The target was an LNS2/PITP domain-containing protein from Bacillota; the sequence used may represent a single domain of it.

Target sequence: MYSVLVFIDGTICDQRNRIQFVDTPYFNSEDNILSDLPTGGSLKCMTELSSKYKLIYIGARPDSYVDITRKWLKKVGFPEGEVYLGENQEERMKIVLELKDKNDFIAGIGDRWDDNELHLAIGCKSIILKEWEPNWDTVRKYI

Starting binder, a 93-residue minibinder: MSEEEFEELRELFAEYVRKHSKSFIKLFKDLDEEAALEQGSHQVRFILELFKARGLIPGLTEEDIERGMEEFLELLFEITEEAAREEEERRRR

Here is the predicted structure of the unmutated complex.
């Protein structure tokens, strides 16, 4: 079974409601994280993909937030999948290089040039969507 | 940006594309011309934005990126096609 790497914040999660807290201890509070909305159309697209592919979620949150991130995914209704978090690009690169050896990635889905870098390092298709306002028809066209 | 600096940028871009050619071969496989141009343009921009963010080419600006788009898109396709031919040749050995 092929795998798809899916970035969280900006791609499937709209965290703009908590941008006002970015330099405070409340930015990653449980209440703020659980109040995030999915990006438009992301839930439907991820559900469609999960019927064909293994989904692996990756994000830029501190690693200590894996459990609350899984809680958010479940609360919103996203398909179950492994969750990996690296606070910076170096940590996320280490994660994907390890995952590359354990998974057969067909594609990665993200919203920024640094997501693109991860996908190229894996050696899979890189699909980059508009941050916060992704057009999921792009995914259907190229995956 | 000077002509010398553009030459340095071209060489760095080409090296980066060769390093990651597996992704580009997969990305462009079976795409029509319109889709390949669209996806190729995205890739050129993301690679150059990476170079800018990492300071790999001093003084690289958004204007420089826009100036280079057509040339680097052609280079991306050329390198990817060459890598695809080399990959097929290796499989036959």
């Amino acid at each position: 079974m092929y795998s798809v790497l899916v970035f969280i914040d900006g791609t499937i999660c709209d965290q703009r409601n908590r941008i006002q807290f970015v330099d405070t201890p409340y930015f990653n509070s449980e209440d703020n994280i659980l109040s995030d909305l999915p990006t438009g159309g992301s839930l439907k697209c991820m559900t469609e993909l999960s019927s064909k592919y293994k989904l692996i979620y990756i994000g830029a949150r501190p690693d200590s937030y894996v459990d609350i991130t899984r809680k958010w995914l479940k609360k919103v209704g996203f398909p179950e999948g492994e969750v990996y978090l690296g606070e910076n690009q170096e940590e996320r690169m280490k994660i994907v290089l390890e995952l590359k050896d354990k998974n057969d990635f067909i594609a990665g889905i993200g919203d920024r040039w640094d997501d693109n870098e991860l996908h190229l390092a894996i050696g899979c298709k890189s699909i980059i969507l508009k941050e916060w306002e992704p057009n999921w028809d792009t995914v259907r066209k190229y995956i | 940006m000077s002509e010398e600096e553009f030459e340095e940028l071209r060489e760095l871009f080409a090296e980066y594309v060769r390093k990651h050619s597996k992704s580009f071969i997969k990305l462009f496989k079976d795409l029509d011309e319109e889709a390949a141009l669209e996806q190729g343009s995205h890739q050129v921009r993301f690679i150059l934005e990476l170079f800018k963010a990492r300071g790999l080419i001093p003084g690289l600006t958004e204007e420089d990126i826009e100036r280079g788009m057509e040339e680097f898109l052609e280079l991306l396709f050329e390198i990817t096609e060459e890598a695809a031919r080399e990959e097929e040749e290796r499989r036959r050995r």

The site on the target comprised helical residues Q89, W113, N116, E117, H119, L120, A121, T138, K141 and Y142, the strand from K125 to I128, and loop residues G123 and C124. The starting binder met it with two helices and the loop between them. Its first helix lay mainly against target L120 and the neighboring backbone, its loop reached target Y142, and its second helix ran from target K141 and Y142 to W113 and E117.

All structures and outcomes described here were computed, and none was tested experimentally. Each variant carried one replacement in the running best, which was initially the starting binder.

The first variant carried E49L, in the binder's second helix, where the glutamate had rested against target W113. Relative to the running best, predicted binding deteriorated. The leucine still touched W113, so the contacts did not explain the decline. A position at the edge of the interface might suit a polar tip better than a wholly nonpolar one.

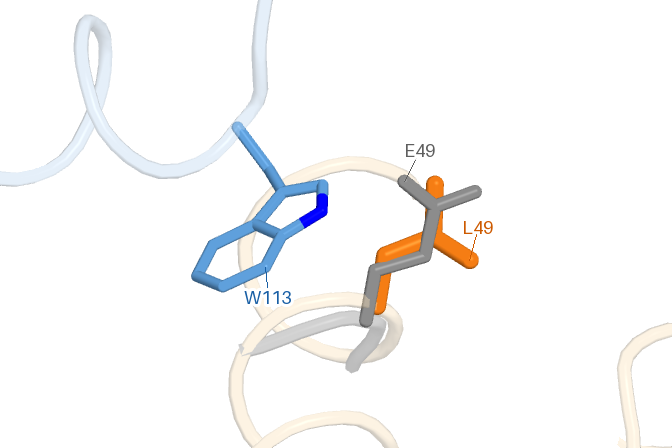
E49L beside target W113, with the old side chain in gray, the new one in orange and target residues in blue, as in all close-ups. Dashes in these pictures mark polar contacts in a single prediction; some don't hold up in repeat predictions, and the text doesn't count them.

One turn further along, A53G removed the methyl group through which the binder's alanine met target W113. The replacement rendered the modelled binder far less sticky toward the target. No reliable bound arrangement emerged. Glycine both gives up a nonpolar contact and makes a helix more flexible, and either effect could have been responsible.

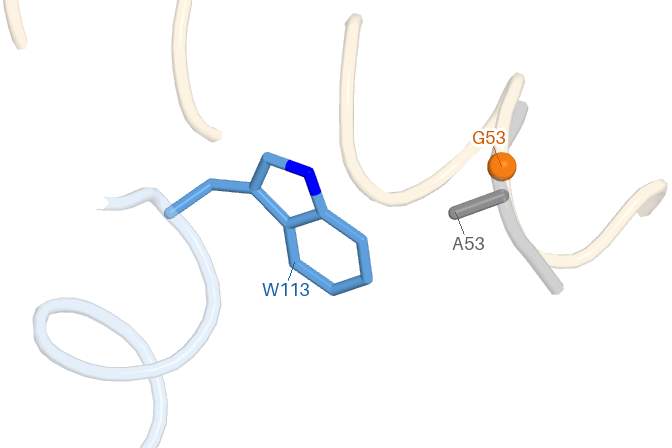
A53G and target W113.

In the binder's first helix, S23V replaced a serine that touched target L120 and G123 and hydrogen-bonded to the backbone of C124. After this replacement, the binder was predicted to bind much more loosely. Its position on the target became uncertain. Valine has no hydroxyl and branches close to the main chain, so it probably lost the hydrogen bond while crowding a close approach to the target's loop.

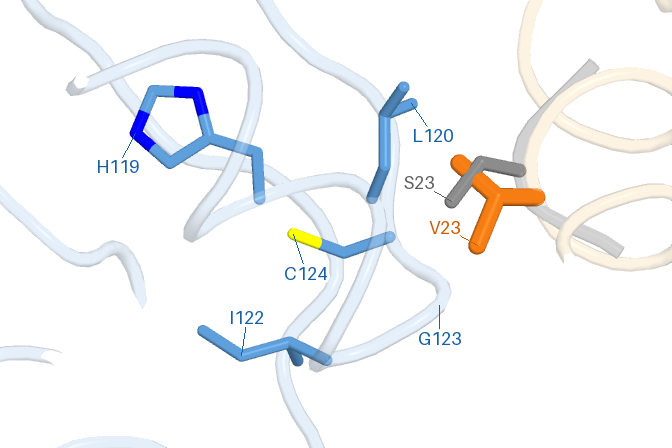
S23V, laid onto the earlier design's pose, with target H119, L120, I122, G123 and C124.

A35D altered a second-helix alanine of the binder that lay against target Y142. On this prediction, the replacement made binding stronger. The aspartate touched both K141 and Y142 of the target, forming a salt bridge with the lysine and a hydrogen bond with the tyrosine. A short acidic side chain apparently complemented polar groups that a methyl could not engage. This variant became the running best, and A35D was carried forward.

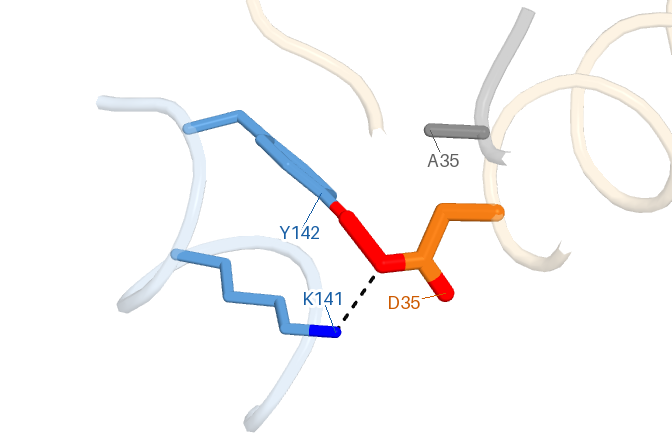
A35D with target K141 and Y142.

L31N fell in the binder's loop, where the leucine also contacted target Y142. Predicted binding deteriorated versus the running best. The asparagine remained against the tyrosine, but the hydrogen bond from binder D35 to Y142 disappeared. The leucine may have supplied a nonpolar surface for the aromatic ring and helped keep the loop and the adjoining helix aligned with it.

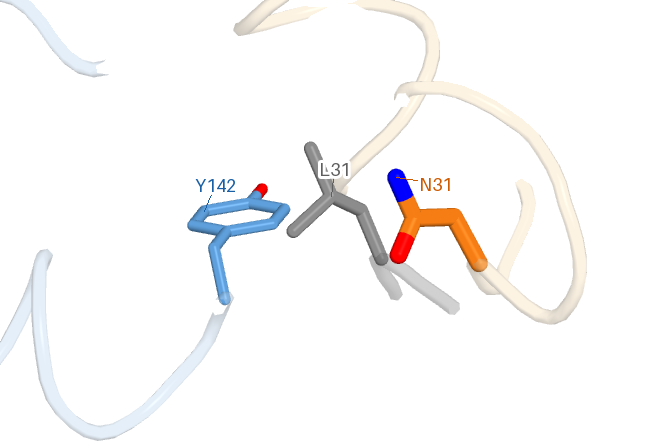
L31N and target Y142.

Q43N shortened a glutamine in the binder's second helix that hydrogen-bonded to target N116. It left the design a weaker binder in the model. The asparagine still formed a hydrogen bond to N116, so the decline did not reflect a lost partner. With one methylene fewer, the amide may have reached it in a less favorable geometry.

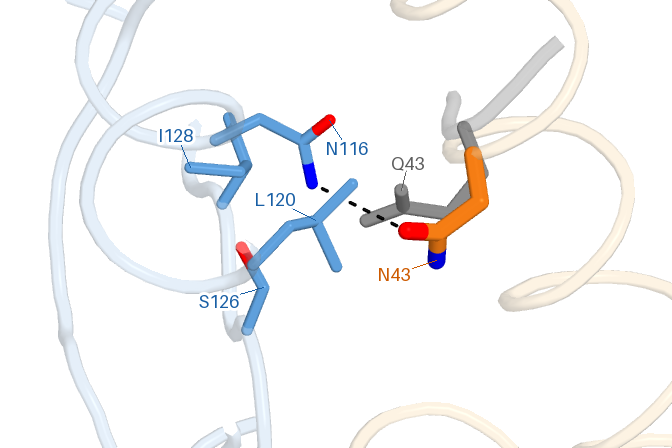
Q43N with target N116, L120, S126 and I128.

E49Q exchanged the binder's glutamate beside target W113 for the corresponding amide. Relative to the running best, predicted binding remained essentially unchanged. The glutamine kept the W113 contact. Taken with the leucine variant, this suggested that the negative charge was dispensable, whereas the shape or polarity common to glutamate and glutamine mattered. The running best retained E49.

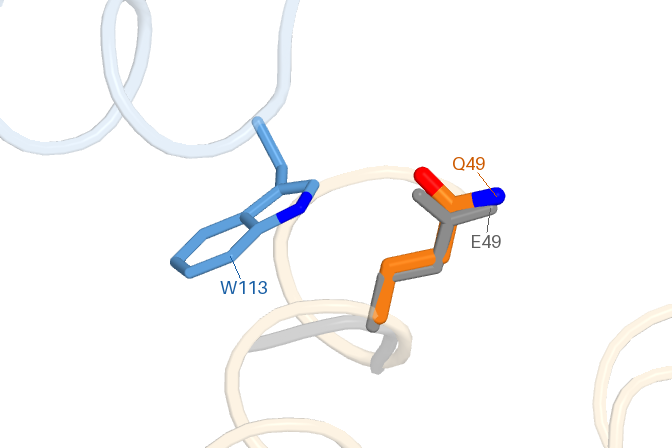
E49Q and target W113.

In the next variant, L50M replaced a second-helix leucine of the binder that sat against target W113 and E117. The modelled binder was about as sticky toward the target as before. The methionine touched W113 but no longer E117. A flexible nonpolar side chain of similar size seemed sufficient to cover the tryptophan, and the contact with E117 appeared to contribute little. The replacement was not kept.

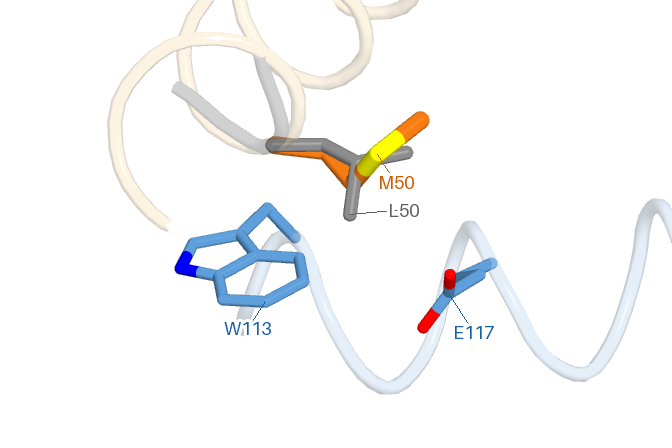
L50M with target W113 and E117.

R54N replaced the binder's second-helix arginine, which formed a salt bridge with target E117. After the replacement, the binder was expected to bind far more loosely. The prediction no longer settled on a dependable complex. Asparagine is neutral and much shorter than arginine, and it presumably could neither reach the glutamate nor balance its charge.

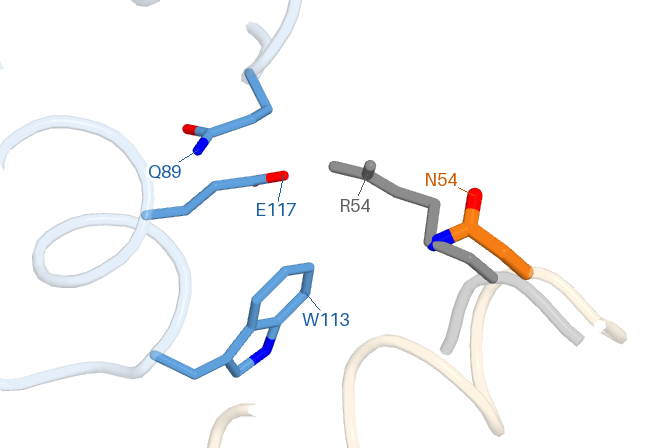
R54N with target Q89, W113 and E117.

L31I substituted an isomer for the binder's loop leucine next to target Y142. On this prediction, the replacement made little difference to binding. The isoleucine maintained the contact with the tyrosine. In light of the asparagine variant, nonpolar character seemed to matter more here than the exact point of branching. L31 stayed in the running best.

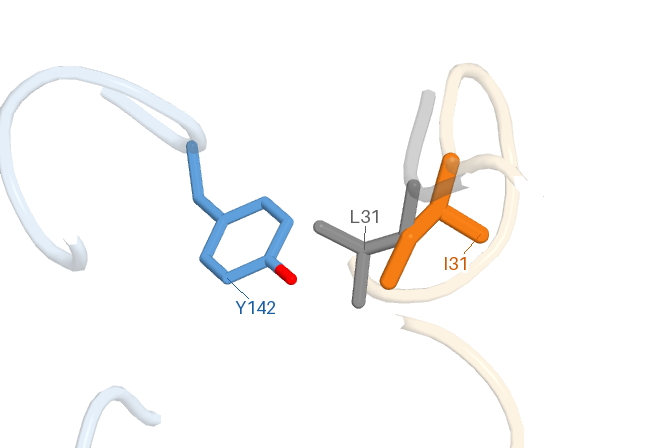
L31I and target Y142.

L50I made the same exchange at the binder's leucine facing target W113 and E117. Predicted binding held steady versus the running best. The isoleucine touched both target residues. As with methionine, a medium-sized aliphatic side chain appeared to fill the space adequately without offering anything further, and the leucine was retained.

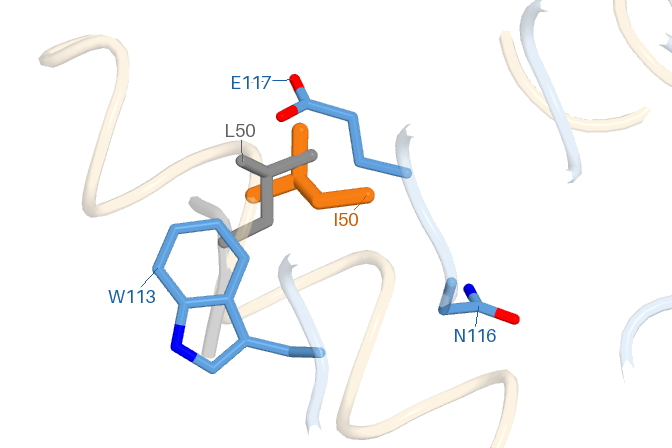
L50I with target W113, N116 and E117.

L50Y placed an aromatic ring at that binder position, again in place of the leucine contacting target W113 and E117. It left the design a weaker predicted binder. The tyrosine reached the same target residues, so their identity offered no explanation. Because methionine and isoleucine had been tolerated, the larger, rigid ring or its hydroxyl was the probable source of a poorer fit.

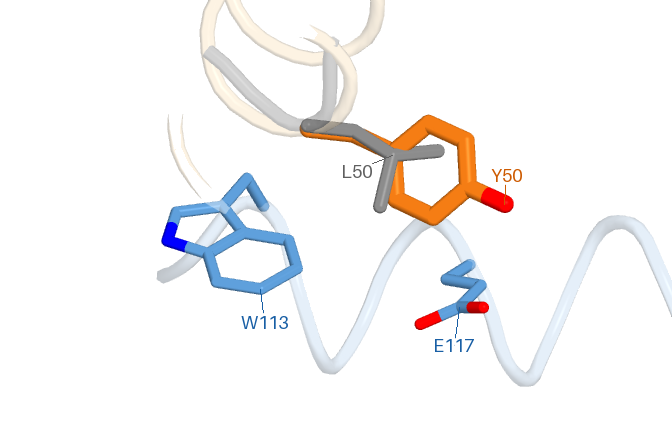
L50Y with target W113 and E117.

L31R introduced a positive charge in place of the binder's loop leucine against target Y142. Relative to the running best, predicted binding deteriorated sharply. The arginine still touched the tyrosine, and the contacts alone did not account for so large a change. Both polar replacements at this position had fared worse than isoleucine, consistent with a need for a nonpolar group. The nearby positive charge of target K141 may have added to the penalty for arginine.

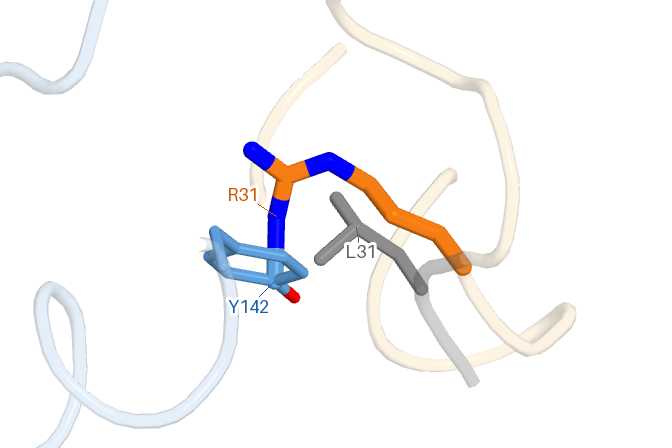
L31R and target Y142.

Y16L changed a tyrosine in the binder's first helix that leaned against target L120. The replacement rendered the binder much less sticky toward the target in the prediction. The variant could not be placed on the target with any certainty. Although leucine is nonpolar, it is shorter and lacks a flat ring, and it may have failed to cover L120 or to support the surrounding binder side chains.

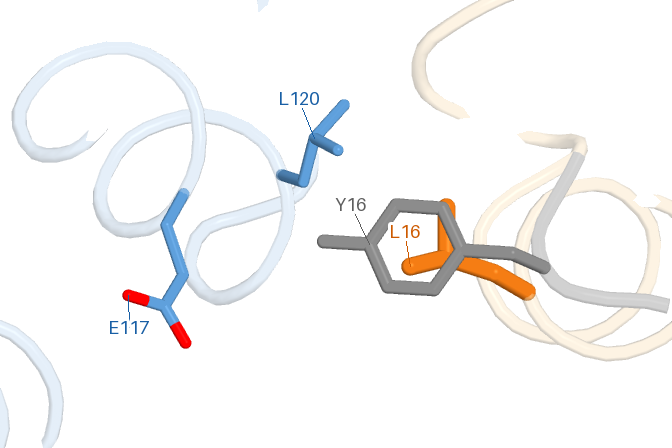
Y16L with target E117 and L120.

R54F put a phenyl ring in place of the binder's arginine that paired with target E117. After this replacement, the modelled binder bound far more loosely. Once again, no trustworthy bound structure was obtained. Since neither a small polar residue nor a large nonpolar one could stand in for arginine, the salt bridge was most likely the feature that mattered.

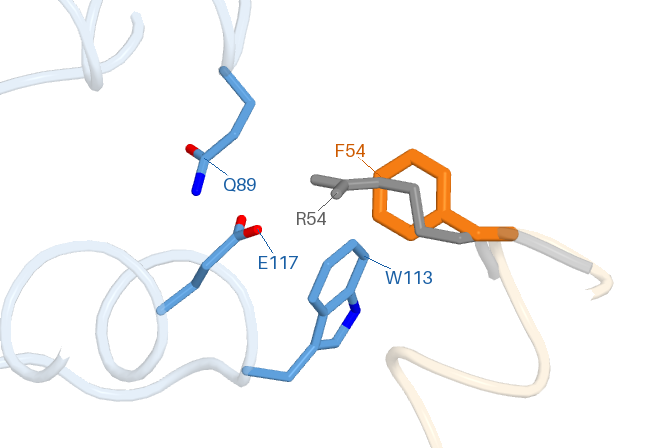
R54F, laid onto the earlier design's pose, with target Q89, W113 and E117.

E49R reversed the charge of the binder's glutamate alongside target W113. On this prediction, the replacement made binding much weaker. The binder's placement was too uncertain for new contacts to be assigned. Neutral glutamine had been tolerated, so loss of the negative charge was an unlikely cause. The added length or positive charge was more plausible, perhaps because target R112 lay next to the tryptophan.

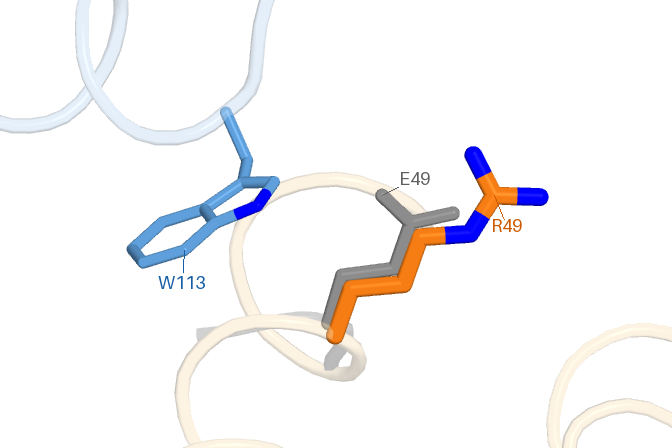
E49R, laid onto the earlier design's pose, with target W113.

D30P replaced an aspartate in the binder's loop that only grazed target K125 and Y142. Predicted binding deteriorated markedly versus the running best. The proline retained just a marginal contact with K125, and binder D35 lost its hydrogen bond to target Y142. Given how little the aspartate had touched, the effect was probably indirect: proline restricts the backbone and may have reshaped the loop leading into the second helix.

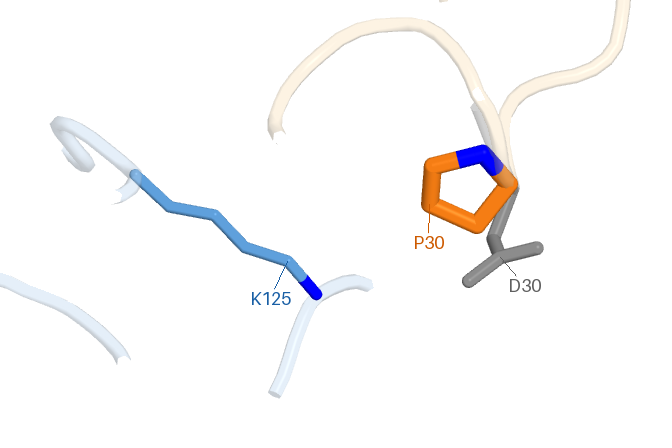
D30P and target K125.

F46W enlarged a phenylalanine in the binder's second helix that, in the running best, contacted target R112, W113, N116 and I128. It left the design a weaker binder in the model. The tryptophan kept the contacts with W113, N116 and I128 but not R112, and the hydrogen bond between binder D35 and target Y142 was lost. A change so far along the helix suggested that the bigger ring had shifted the way the helix lay on the target.

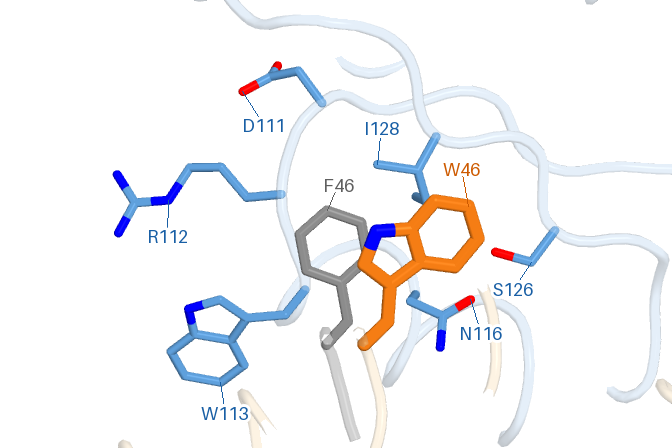
F46W with target D111, R112, W113, N116, S126 and I128.

F46A reduced the same binder phenylalanine, with its contacts to target R112, W113, N116 and I128, to a methyl group. Relative to the running best, predicted binding improved. The alanine touched only W113 and N116, but new interactions appeared elsewhere on the helix. Binder Q39 met target T138, binder H42 hydrogen-bonded to the backbone of target I128, and binder Q43 hydrogen-bonded to the backbone of target S126. Together with the tryptophan result, this suggested that a bulky ring had held the helix away from the target's strand and that alanine let it settle closer. F46A was kept.

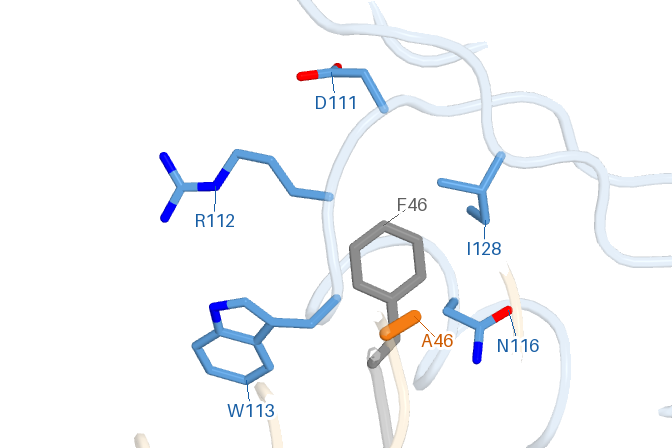
F46A with target D111, R112, W113, N116 and I128.

The best design overall thus combined A35D and F46A. It was predicted to bind far better than the starting binder, and its interface was modelled with confidence. In this complex, binder D32 also formed a salt bridge with target K141 and hydrogen-bonded to Y142, although no variant tested that position.

Final sequence: MSEEEFEELRELFAEYVRKHSKSFIKLFKDLDEEDALEQGSHQVRAILELFKARGLIPGLTEEDIERGMEEFLELLFEITEEAAREEEERRRR

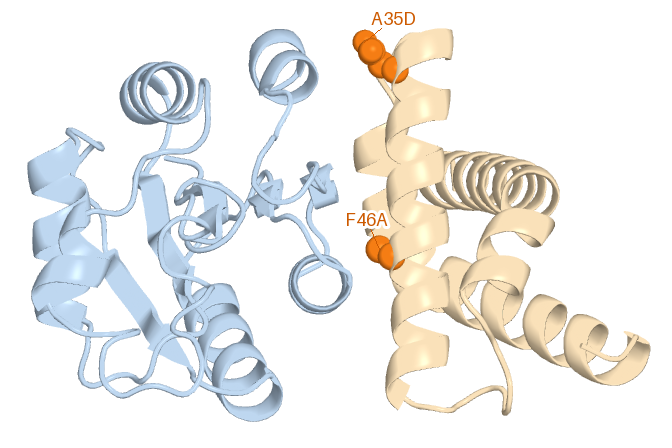
The whole final complex, with the target in pale blue, the binder in pale orange and the side chains that differ from the start as orange spheres.

Overall, the predictions favored a binder that covered the target's nonpolar side chains closely and complemented the charges beside them. Around target W113, they favored alanine at binder positions 46 and 53, a medium-sized nonpolar residue (leucine, isoleucine or methionine) at 50, and glutamate or glutamine at 49. Target E117 was best matched by arginine at binder position 54. Near target L120 and the adjoining loop, the preferred binder residues were the aromatic Y16 and the small, hydrogen-bonding S23. At target K141 and Y142, the predictions favored aspartate at binder position 35 and leucine or isoleucine at 31. Binder Q43, which outperformed the shorter asparagine, linked target N116 to the strand backbone in the final design.

The predictions disfavored aromatic bulk at binder positions 46 and 50, leucine or arginine at 49, and polar or positively charged residues at 31. They also argued against glycine at 53, valine at 23, leucine at 16, proline at 30 and giving up the charge at 54. A side chain that touched more of the target was not necessarily preferable: at position 46, the smallest residue tried gave the best predicted binding, apparently by allowing its neighbors to reach the target.